# Nanobody replacements against a YdhG-like protein

The target is the YdhG-like domain-containing protein from Devosia.

Target sequence: MISQSELDAILAQQPESVRQLCRQVVRLLANVAGLTGSVKLGWRSVNFRHEVAGLVCAVFPHDDRVAIYFENGRQLEDRDGLLEGSHLKKGRFLRLYPGEPVPETAIVMLVAEAVALKL

Starting nanobody, numbered sequentially along the chain: QVQLQESGGGLVQAGGSLRLSCTTSGRTSSILGVSWFRQAPGEEREFVGAIFWRIGFTYYADSVKGRFTISRDNAKNTFYLQMNSLKTEDTAVYYCAALARRPGNPAFASWYWGQGTQVTVSS

Backbone model:
């Protein structure tokens, strides 16, 4: 279970639109079977782990957006071209902005790919 | 190479049921998971559901949740989409796709697509 008081703490300085978007993304990922989410106060993120795959992704609220970081994102096919961060060795991130559709299917499939590749 | 062939499409009345099959061949041991997609005329391809059996992952789009079920046979070469309580808005070409490790580069994977099977739901 993700602590709502800790989630509130990492969202406290963010605009309402970013807070709502972040909660939407966290809820989406918390409903993915096999993932366990927890707030990391030091990172100011919600980290999602799989018991075998380890860290799969992390959700970062920013002043104007929410970013989903995929630790091994380089290995993901990313059919829709949504991942950024090609300058990073292994990780990639997906940026989400308030008022734009959340690509829920793409996110869930990227998570499934990330877990499956580590097994 | 992984190859996929859908079958089982056809005409069915609203409220009815239909079972689609996806037969895989080639490097089938490299397959990590299978997804079903659909595309209606003039629309973008829409996700229907996926199964990644080694991680126990099964996921369905909200529009089909509770009505459609993906399953895998014991032989591991055939996957099914059971479609119940069909509606006219389910009319589309249905595609299966497999995520499989690349030959010679197994740290990476690619999606391989079937050619599609037509499902038409009449009122």
């Amino acid at each position: 279970m993700i602590s709502q008081s800790e989630l509130d703490a990492i969202l406290a300085q963010q605009p309402e639109s970013v807070r709502q978007l972040c909660r939407q993304v966290v809820r989406l990922l918390a409903n993915v079977a096999g993932l366990t989410g927890s707030v990391k106060l030091g990172w100011r993120s919600v980290n999602f782990r799989h018991e075998v795959a380890g860290l799969v992704c992390a959700v970062f609220p920013h002043d104007d957006r929410v970013a989903i970081y995929f630790e091994n994102g380089r290995q993901l096919e990313d059919r829709d071209g949504l991942l950024e961060g090609s300058h990073l060795k292994k990780g990639r991130f997906l940026r989400l902005y308030p008022g734009e559709p959340v690509p829920e299917t793409a996110i869930v499939m990227l998570v499934a790919e990330a877990v499956a590749l580590k097994l | 190479q992984v190859q996929l062939q859908e079958s089982g499409g056809g005409l069915v009345q609203a409220g009815g049921s239909l079972r689609l099959s996806c037969t895989t061949s080639g490097r089938t041991s490299s397959i990590l998971g299978v997804s079903w997609f659909r595309q209606a005329p003039g629309e973008e391809r829409e996700f229907v559901g996926a199964i990644f059996w080694r991680i126990g992952f099964t996921y369905y789009a909200d529009s089909v949740k509770g009505r459609f079920t993906i399953s895998r046979d014991n032989a591991k070469n055939t996957f099914y989409l059971q479609m119940n309580s069909l509606k006219t808005e389910d009319t589309a070409v249905y595609y299966c796709a497999a995520l499989a490790r690349r030959p010679g580069n197994p740290a990476f994977a690619s999606w391989y697509w079937g050619q599609g099977t037509q499902v038409t739901v009449s009122s």

All structures and effects on binding described here are computed, not measured.

## The CDR2 and CDR3 loops

Round 1 makes three replacements in the binder: I55→L and G56→N in CDR2, and G104→S in CDR3. I55 rests against target V115 and L119, G56 grazes target A33, and G104 has no stable partner.

The result is a large predicted gain, and this design becomes the baseline. L55 keeps both hydrophobic partners, adds target A116 and forms a backbone hydrogen bond to target H50. N56 hydrogen-bonds to target E51, while S104 finds no partner. CDR2 is the likelier source of the gain, though no replacement is tested alone.

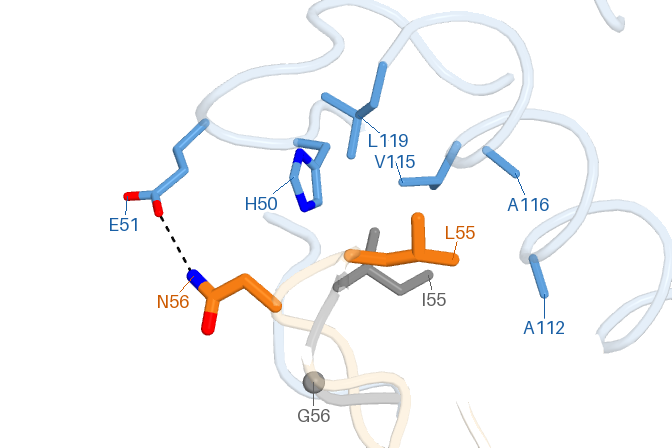
I55→L and G56→N near target H50, E51, V115, A116 and L119, with old side chains gray, new ones orange and target residues blue. Only one of the repeated predictions is pictured each time, with dashes for its possible hydrogen bonds; only those that persist from model to model count as bonds in the text.

Round 2 tries A107→G in CDR3, where the alanine only brushes target A116 and L117. The design ranks lower, so alanine stays. G107 skims target L117, and binder N56 loses its bond to target E51. Glycine may loosen the loop, but these faint local contacts do not explain the loss.

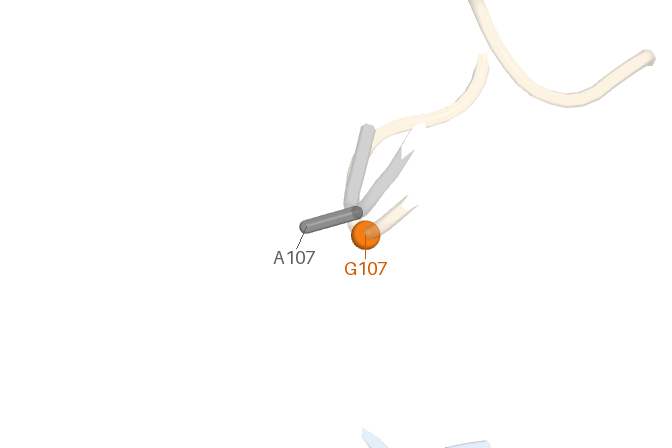
A107→G, with no target residue near enough to draw.

## CDR2 and CDR1 along the target helix

Round 3 combines N56→D and Y59→H in CDR2. N56 bonds to target E51, and Y59 lies against target L28 and V108.

The pair is predicted to be advantageous and joins the baseline. D56 gives up the E51 bond, while H59 touches target V108 and both contacts and hydrogen-bonds to target T105. The binder shifts, bringing its L32 onto target A116 and L117 and its A50 onto target M109. Histidine's compact, polar ring plausibly suits the threonine hydroxyl, although D56 may contribute too.

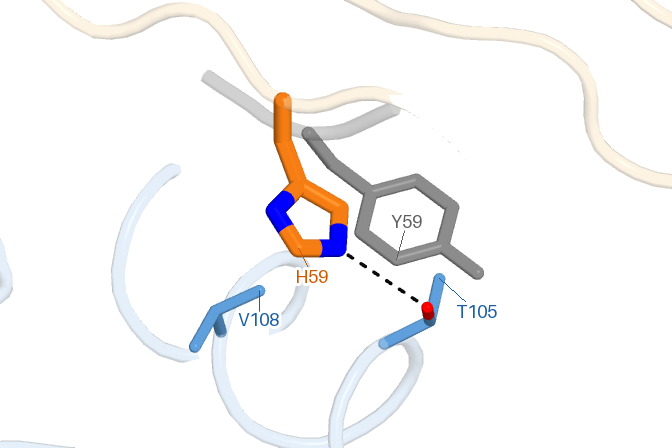
Y59→H beside target T105 and V108, with the old binder superimposed on the new pose.

Round 4 makes H59→Y alone, replacing the ring that meets target T105 and V108. It ranks far lower, and H59 is kept. Tyrosine lies on target V32 and V108 without the T105 bond, and the binder moves so that its A50 and F52 leave target M109. This isolates position 59: with D56 present, histidine appears to help set the position of the whole binder.

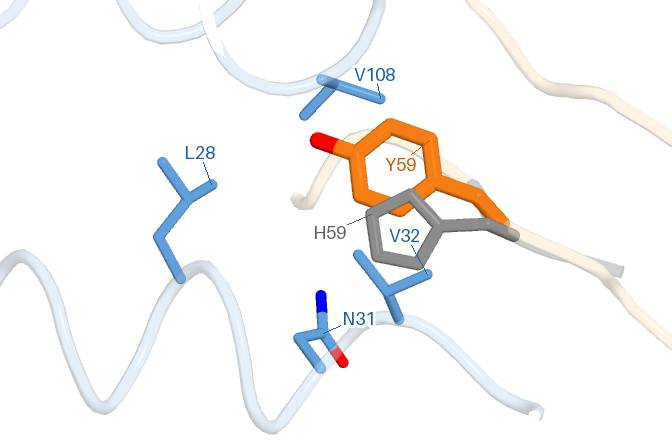
H59→Y among target L28, N31, V32 and V108, with the old binder overlaid on the new pose.

Round 5 tests L32→Y in CDR1, where leucine covers target A116 and L117. A large predicted loss follows, and the baseline stands. Y32 holds only A116, and binder F47, A50 and F52 all slide off target M109. The rigid ring is probably too bulky to sit here without displacing the binder.

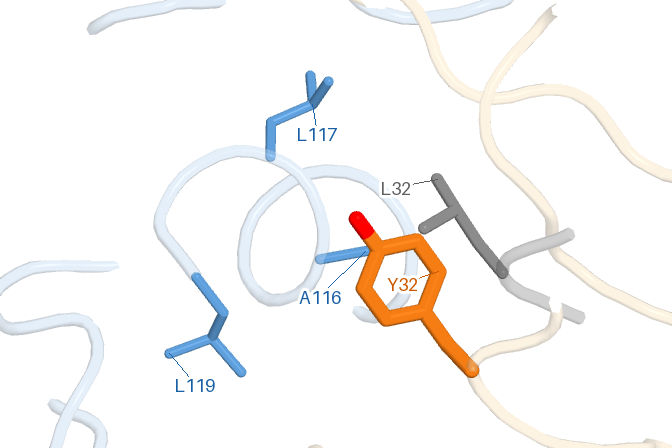
L32→Y next to target A116, L117 and L119.

## CDR3 and the aromatic contacts

Round 6 pairs R101→F with A107→Q in CDR3. R101 leans on target L117 and hydrogen-bonds to its backbone, while A107 lightly touches target Q75 and L117.

The pair is predicted to be severely damaging and is dropped. The complex cannot be modelled reliably, so the new contacts are unknown. Phenylalanine cannot donate arginine's hydrogen bond, and glutamine needs more room than alanine; either could matter.

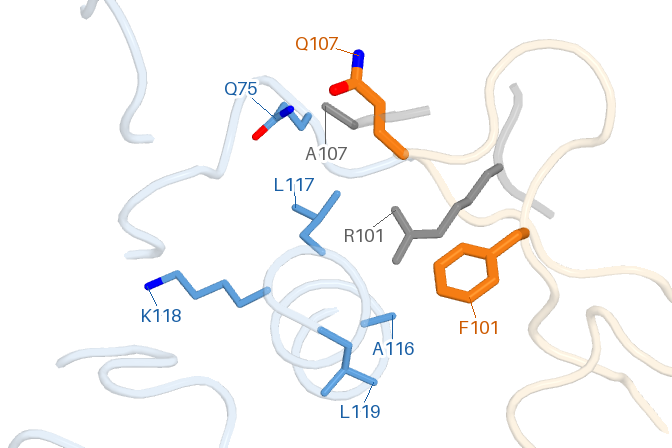
R101→F and A107→Q with target Q75 and A116 through L119.

Round 7 brings together F57→A, H59→L and F108→D. F57 spans target V32, V108, M109 and A112, H59 bonds to target T105, and F108 lies on target R74 and Q75.

This set is expected to reduce affinity and is not kept. In a shifted pose, A57 hardly reaches the target, L59 moves to target V32, G34 and L35, and D108 has no lasting contact. Losing three rings and a hydrogen bond is a plausible cause, but the individual costs cannot be separated.

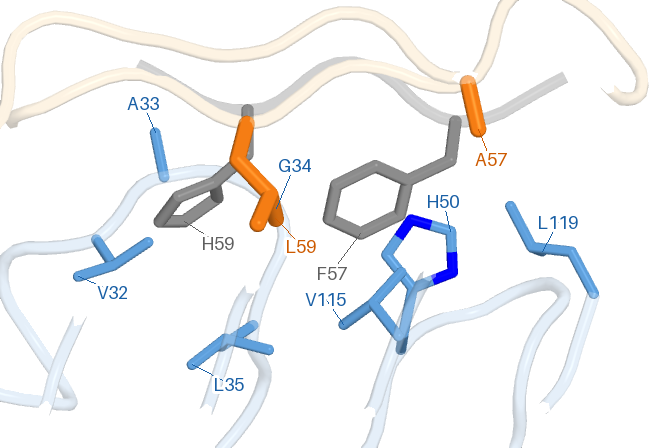
H59→L and F57→A with target V32 through L35, H50 and L119, the old binder laid over the new pose.

Round 8 makes L32→M, F108→A and W111→N. L32 touches target A116 and L117, F108 target R74 and Q75, and W111, in CDR3, target E77, R79 and M109.

The combination is predicted to be tolerated, ranking about level, and the baseline is unchanged. Flexible M32 keeps both partners, A108 retains Q75, and N111 just grazes E77 and R79. Binder L99 gains target E77, and binder R101 bonds to the backbone of target A116. The two large CDR3 rings seem dispensable in this combination, though gains could be masking losses.

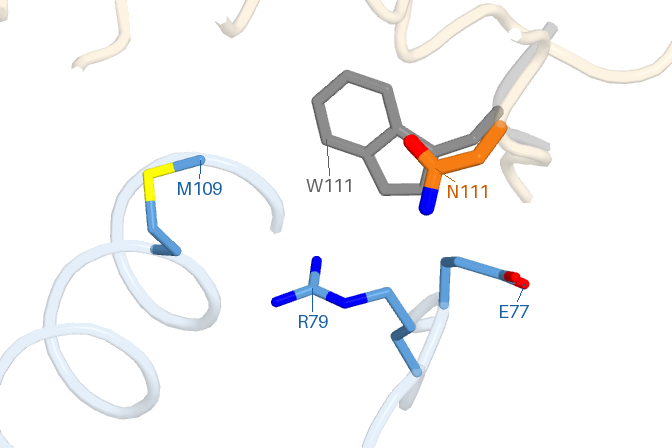
W111→N beside target E77, R79 and M109.

Round 9 introduces A109→Y in CDR3, where alanine sits just within reach of target Q75, E77, E113 and L117. The design ranks far lower and is discarded. No trustworthy pose emerges. With so many neighbours, the site may simply lack room for a ring.

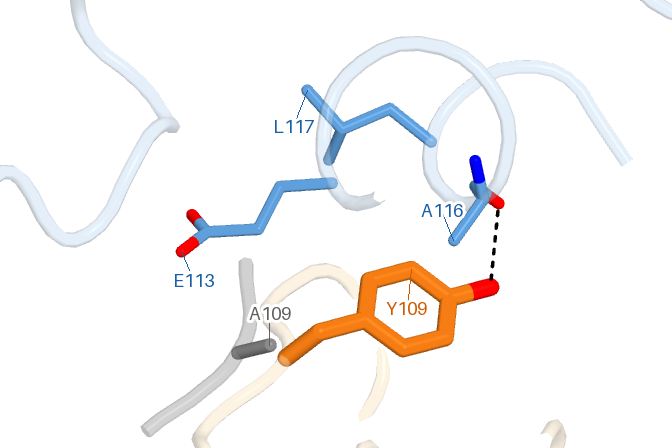
A109→Y near target E113, A116 and L117.

## CDR2 from target T105 to the C-terminus

Round 10 couples R54→W in CDR2 with A107→T. R54 lies against the target's last residue, L119, and hydrogen-bonds to its backbone; A107 skims target Q75 and L117.

The predicted loss is large, and neither is retained. T107 gains a backbone hydrogen bond to Q75, but W54 scarcely meets L119, and binder F57 leaves target M109. The lost arginine bond is a reasonable suspect, though T107 may share the cost.

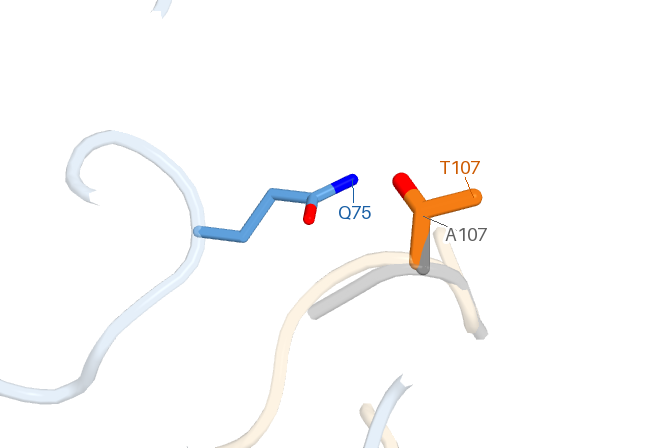
A107→T beside target Q75.

Round 11 tries A50→Y in CDR2, where the methyl group touches target M109. This is expected to reduce affinity sharply, so A50 stays. Tyrosine reaches target V108 and A112 instead, and the binder moves, taking its F47 and F52 off M109. A small residue at 50 probably leaves the space into which that methionine fits.

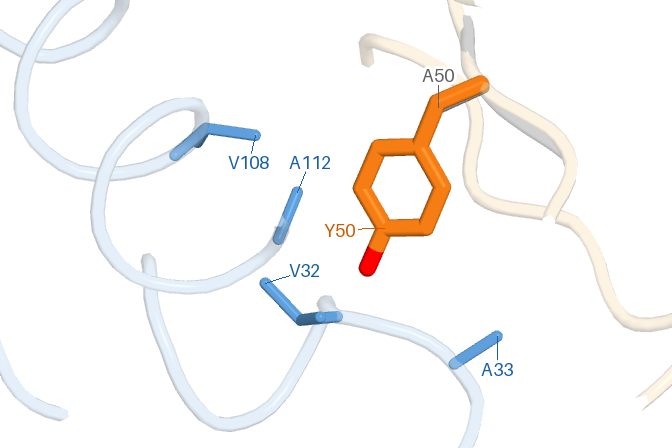
A50→Y among target V32, A33, V108 and A112, with the old binder superimposed on the new pose.

Round 12 makes R54→E, reversing the charge of the side chain that holds target L119. It is predicted to be highly damaging, and arginine remains. E54 makes only glancing contact with L119, and binder H59 loses target T105. Glutamate cannot donate the hydrogen bond and may be repelled by the terminal carboxylate. Since tryptophan also loses this bond, a long, positive donor seems the best fit.

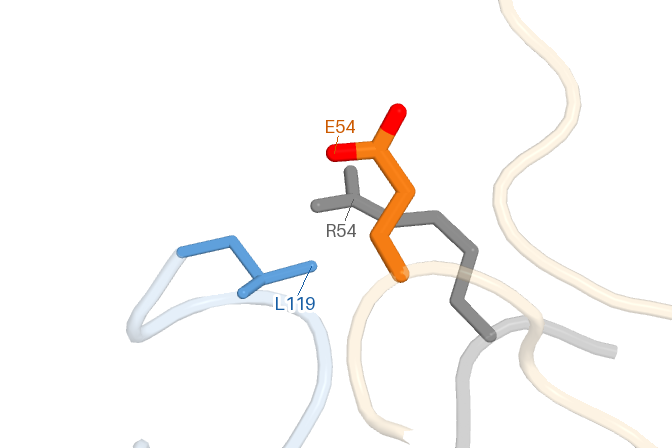
R54→E next to target L119.

Round 13 combines H59→Y, A107→T and A109→N. H59 engages target T105 and V108, while both alanines lie lightly against target Q75 and L117, and A109 also brushes target E77 and E113.

The design ranks lower and is set aside. Y59 again trades T105 for target V32 as the pose shifts, T107 makes a backbone bond to Q75, and N109 stays marginal. The loss is smaller than for H59→Y alone, so the CDR3 pair may partly compensate.

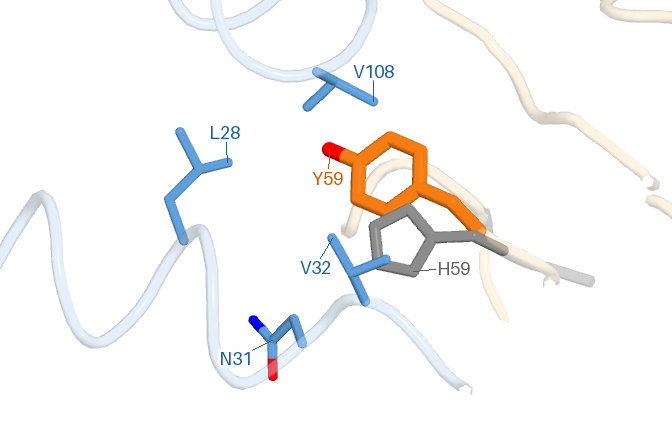
H59→Y near target L28, N31, V32 and V108, with the old binder overlaid on the new pose.

Round 14 tests F57→A with F108→L. F57 bridges target V32, V108, M109 and A112, and F108 covers target R74 and Q75.

A large predicted loss leaves the baseline as it is. A57 has no steady partner, L108 keeps only Q75, and the binder shifts, its F47 and A50 leaving M109. Because alanine at 108 is tolerated within round 8, the missing ring at 57 is the likelier cause.

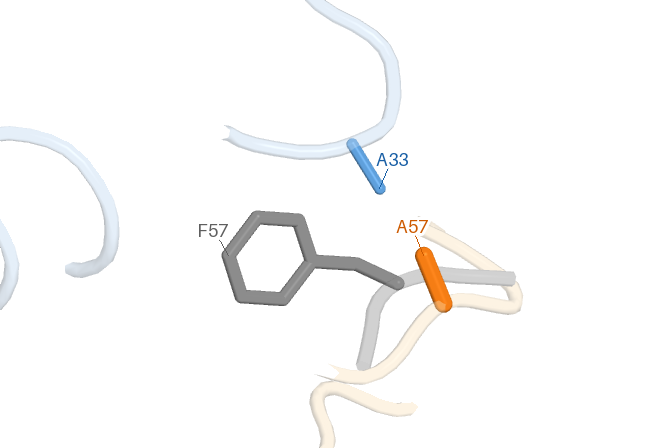
F57→A with target A33.

Round 15 makes F57→Y, adding a hydroxyl to the ring on that same hydrophobic patch. It ranks far lower, and phenylalanine stays. Y57 touches target V32, A33 and V108 but no longer M109 or A112, and binder L55 loses target A116. The polar tip probably keeps the ring from settling against the nonpolar helix face.

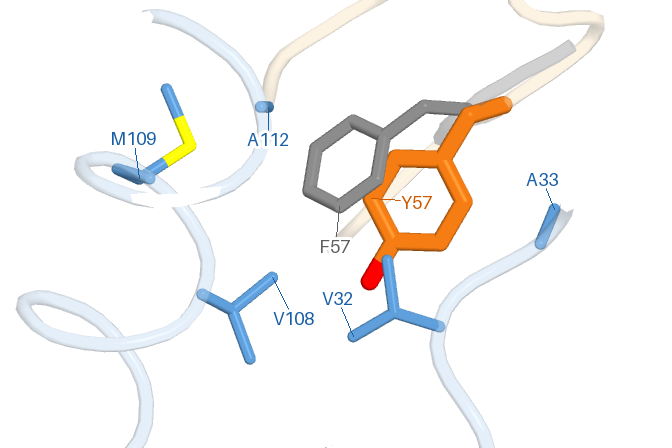
F57→Y among target V32, A33, V108, M109 and A112.

## CDR3 and the target loop at E77 and R79

Round 16 tries W111→Y, where tryptophan rests on target E77, R79 and M109. The replacement is expected to enhance affinity and enters the baseline. Y111 keeps E77 and R79, while both it and binder F57 lose M109. A smaller, polar ring may suit this charged loop, but no new contact accounts for the gain.

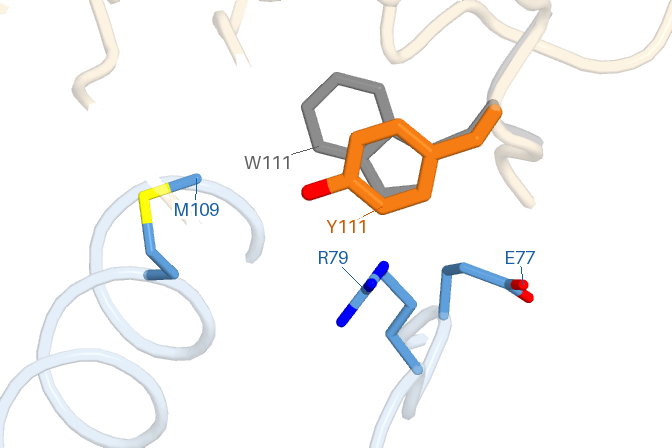
W111→Y beside target E77, R79 and M109.

Round 17 combines H59→Y, A107→G and Y111→W. H59 meets target T105 and V108, A107 grazes target Q75 and L117, and Y111 lies on target E77 and R79.

The predicted loss is large, and none is carried forward. Y59 keeps only V108, G107 stays peripheral, and binder F52 loses target A116. W111 touches target M109 and forms hydrogen bonds with target E77 and E113, while binder R45 comes close to the like-charged target R79. Each new residue is also the less favored one in an earlier single comparison, so all three may contribute, despite the added bonds.

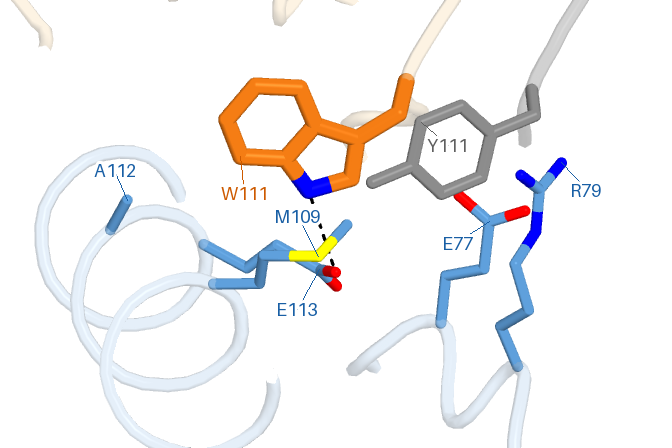
Y111→W with target E77, R79, M109, A112 and E113.

## The interface as a whole

The best design is the baseline from round 16, which ranks far higher than the start. Its net replacements are I55→L, G56→D, Y59→H, G104→S and W111→Y, and its interface is modelled with confidence.

Final sequence: QVQLQESGGGLVQAGGSLRLSCTTSGRTSSILGVSWFRQAPGEEREFVGAIFWRLDFTHYADSVKGRFTISRDNAKNTFYLQMNSLKTEDTAVYYCAALARRPSNPAFASYYWGQGTQVTVSS

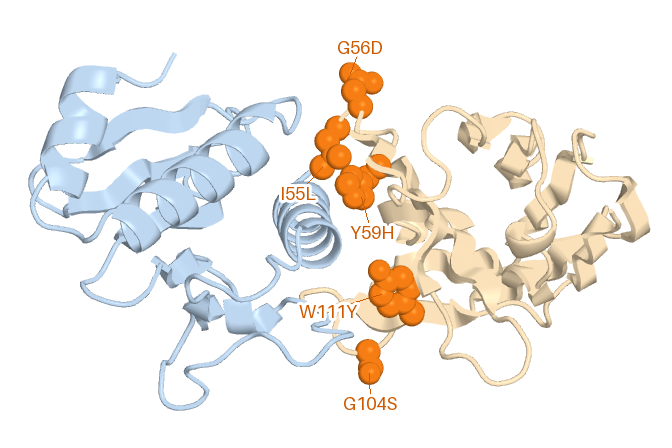
The final complex, with the target pale blue, the binder pale orange and side chains that differ from the start as orange spheres.

The predictions favor a mostly hydrophobic binder surface along the target helix from T105 onward. Binder F47, A50 and F52 gather around target M109, with position 50 kept small. Binder position 57 does best as phenylalanine, over target V32, V108 and A112. Near the helix end, aliphatic side chains suit binder positions 32 and 55.

Polar contacts appear to hold this surface in place. The favored binder has H59 bonding to target T105 at one end, and at the other keeps R101, which bonds to the backbone of target L117, along with R54. At the charged target loop, binder Y111 is preferred to tryptophan, and binder R102 forms a salt bridge with target E77. Binder position 108 looks more forgiving.

The predictions disfavor tyrosine at binder positions 32, 50, 57, 59 and 109, glycine at 107 and a negative charge at 54. Many of the large predicted losses come with a shift that draws the binder's central residues off target M109, so a replacement should be judged by the contacts it disturbs as well as those it makes.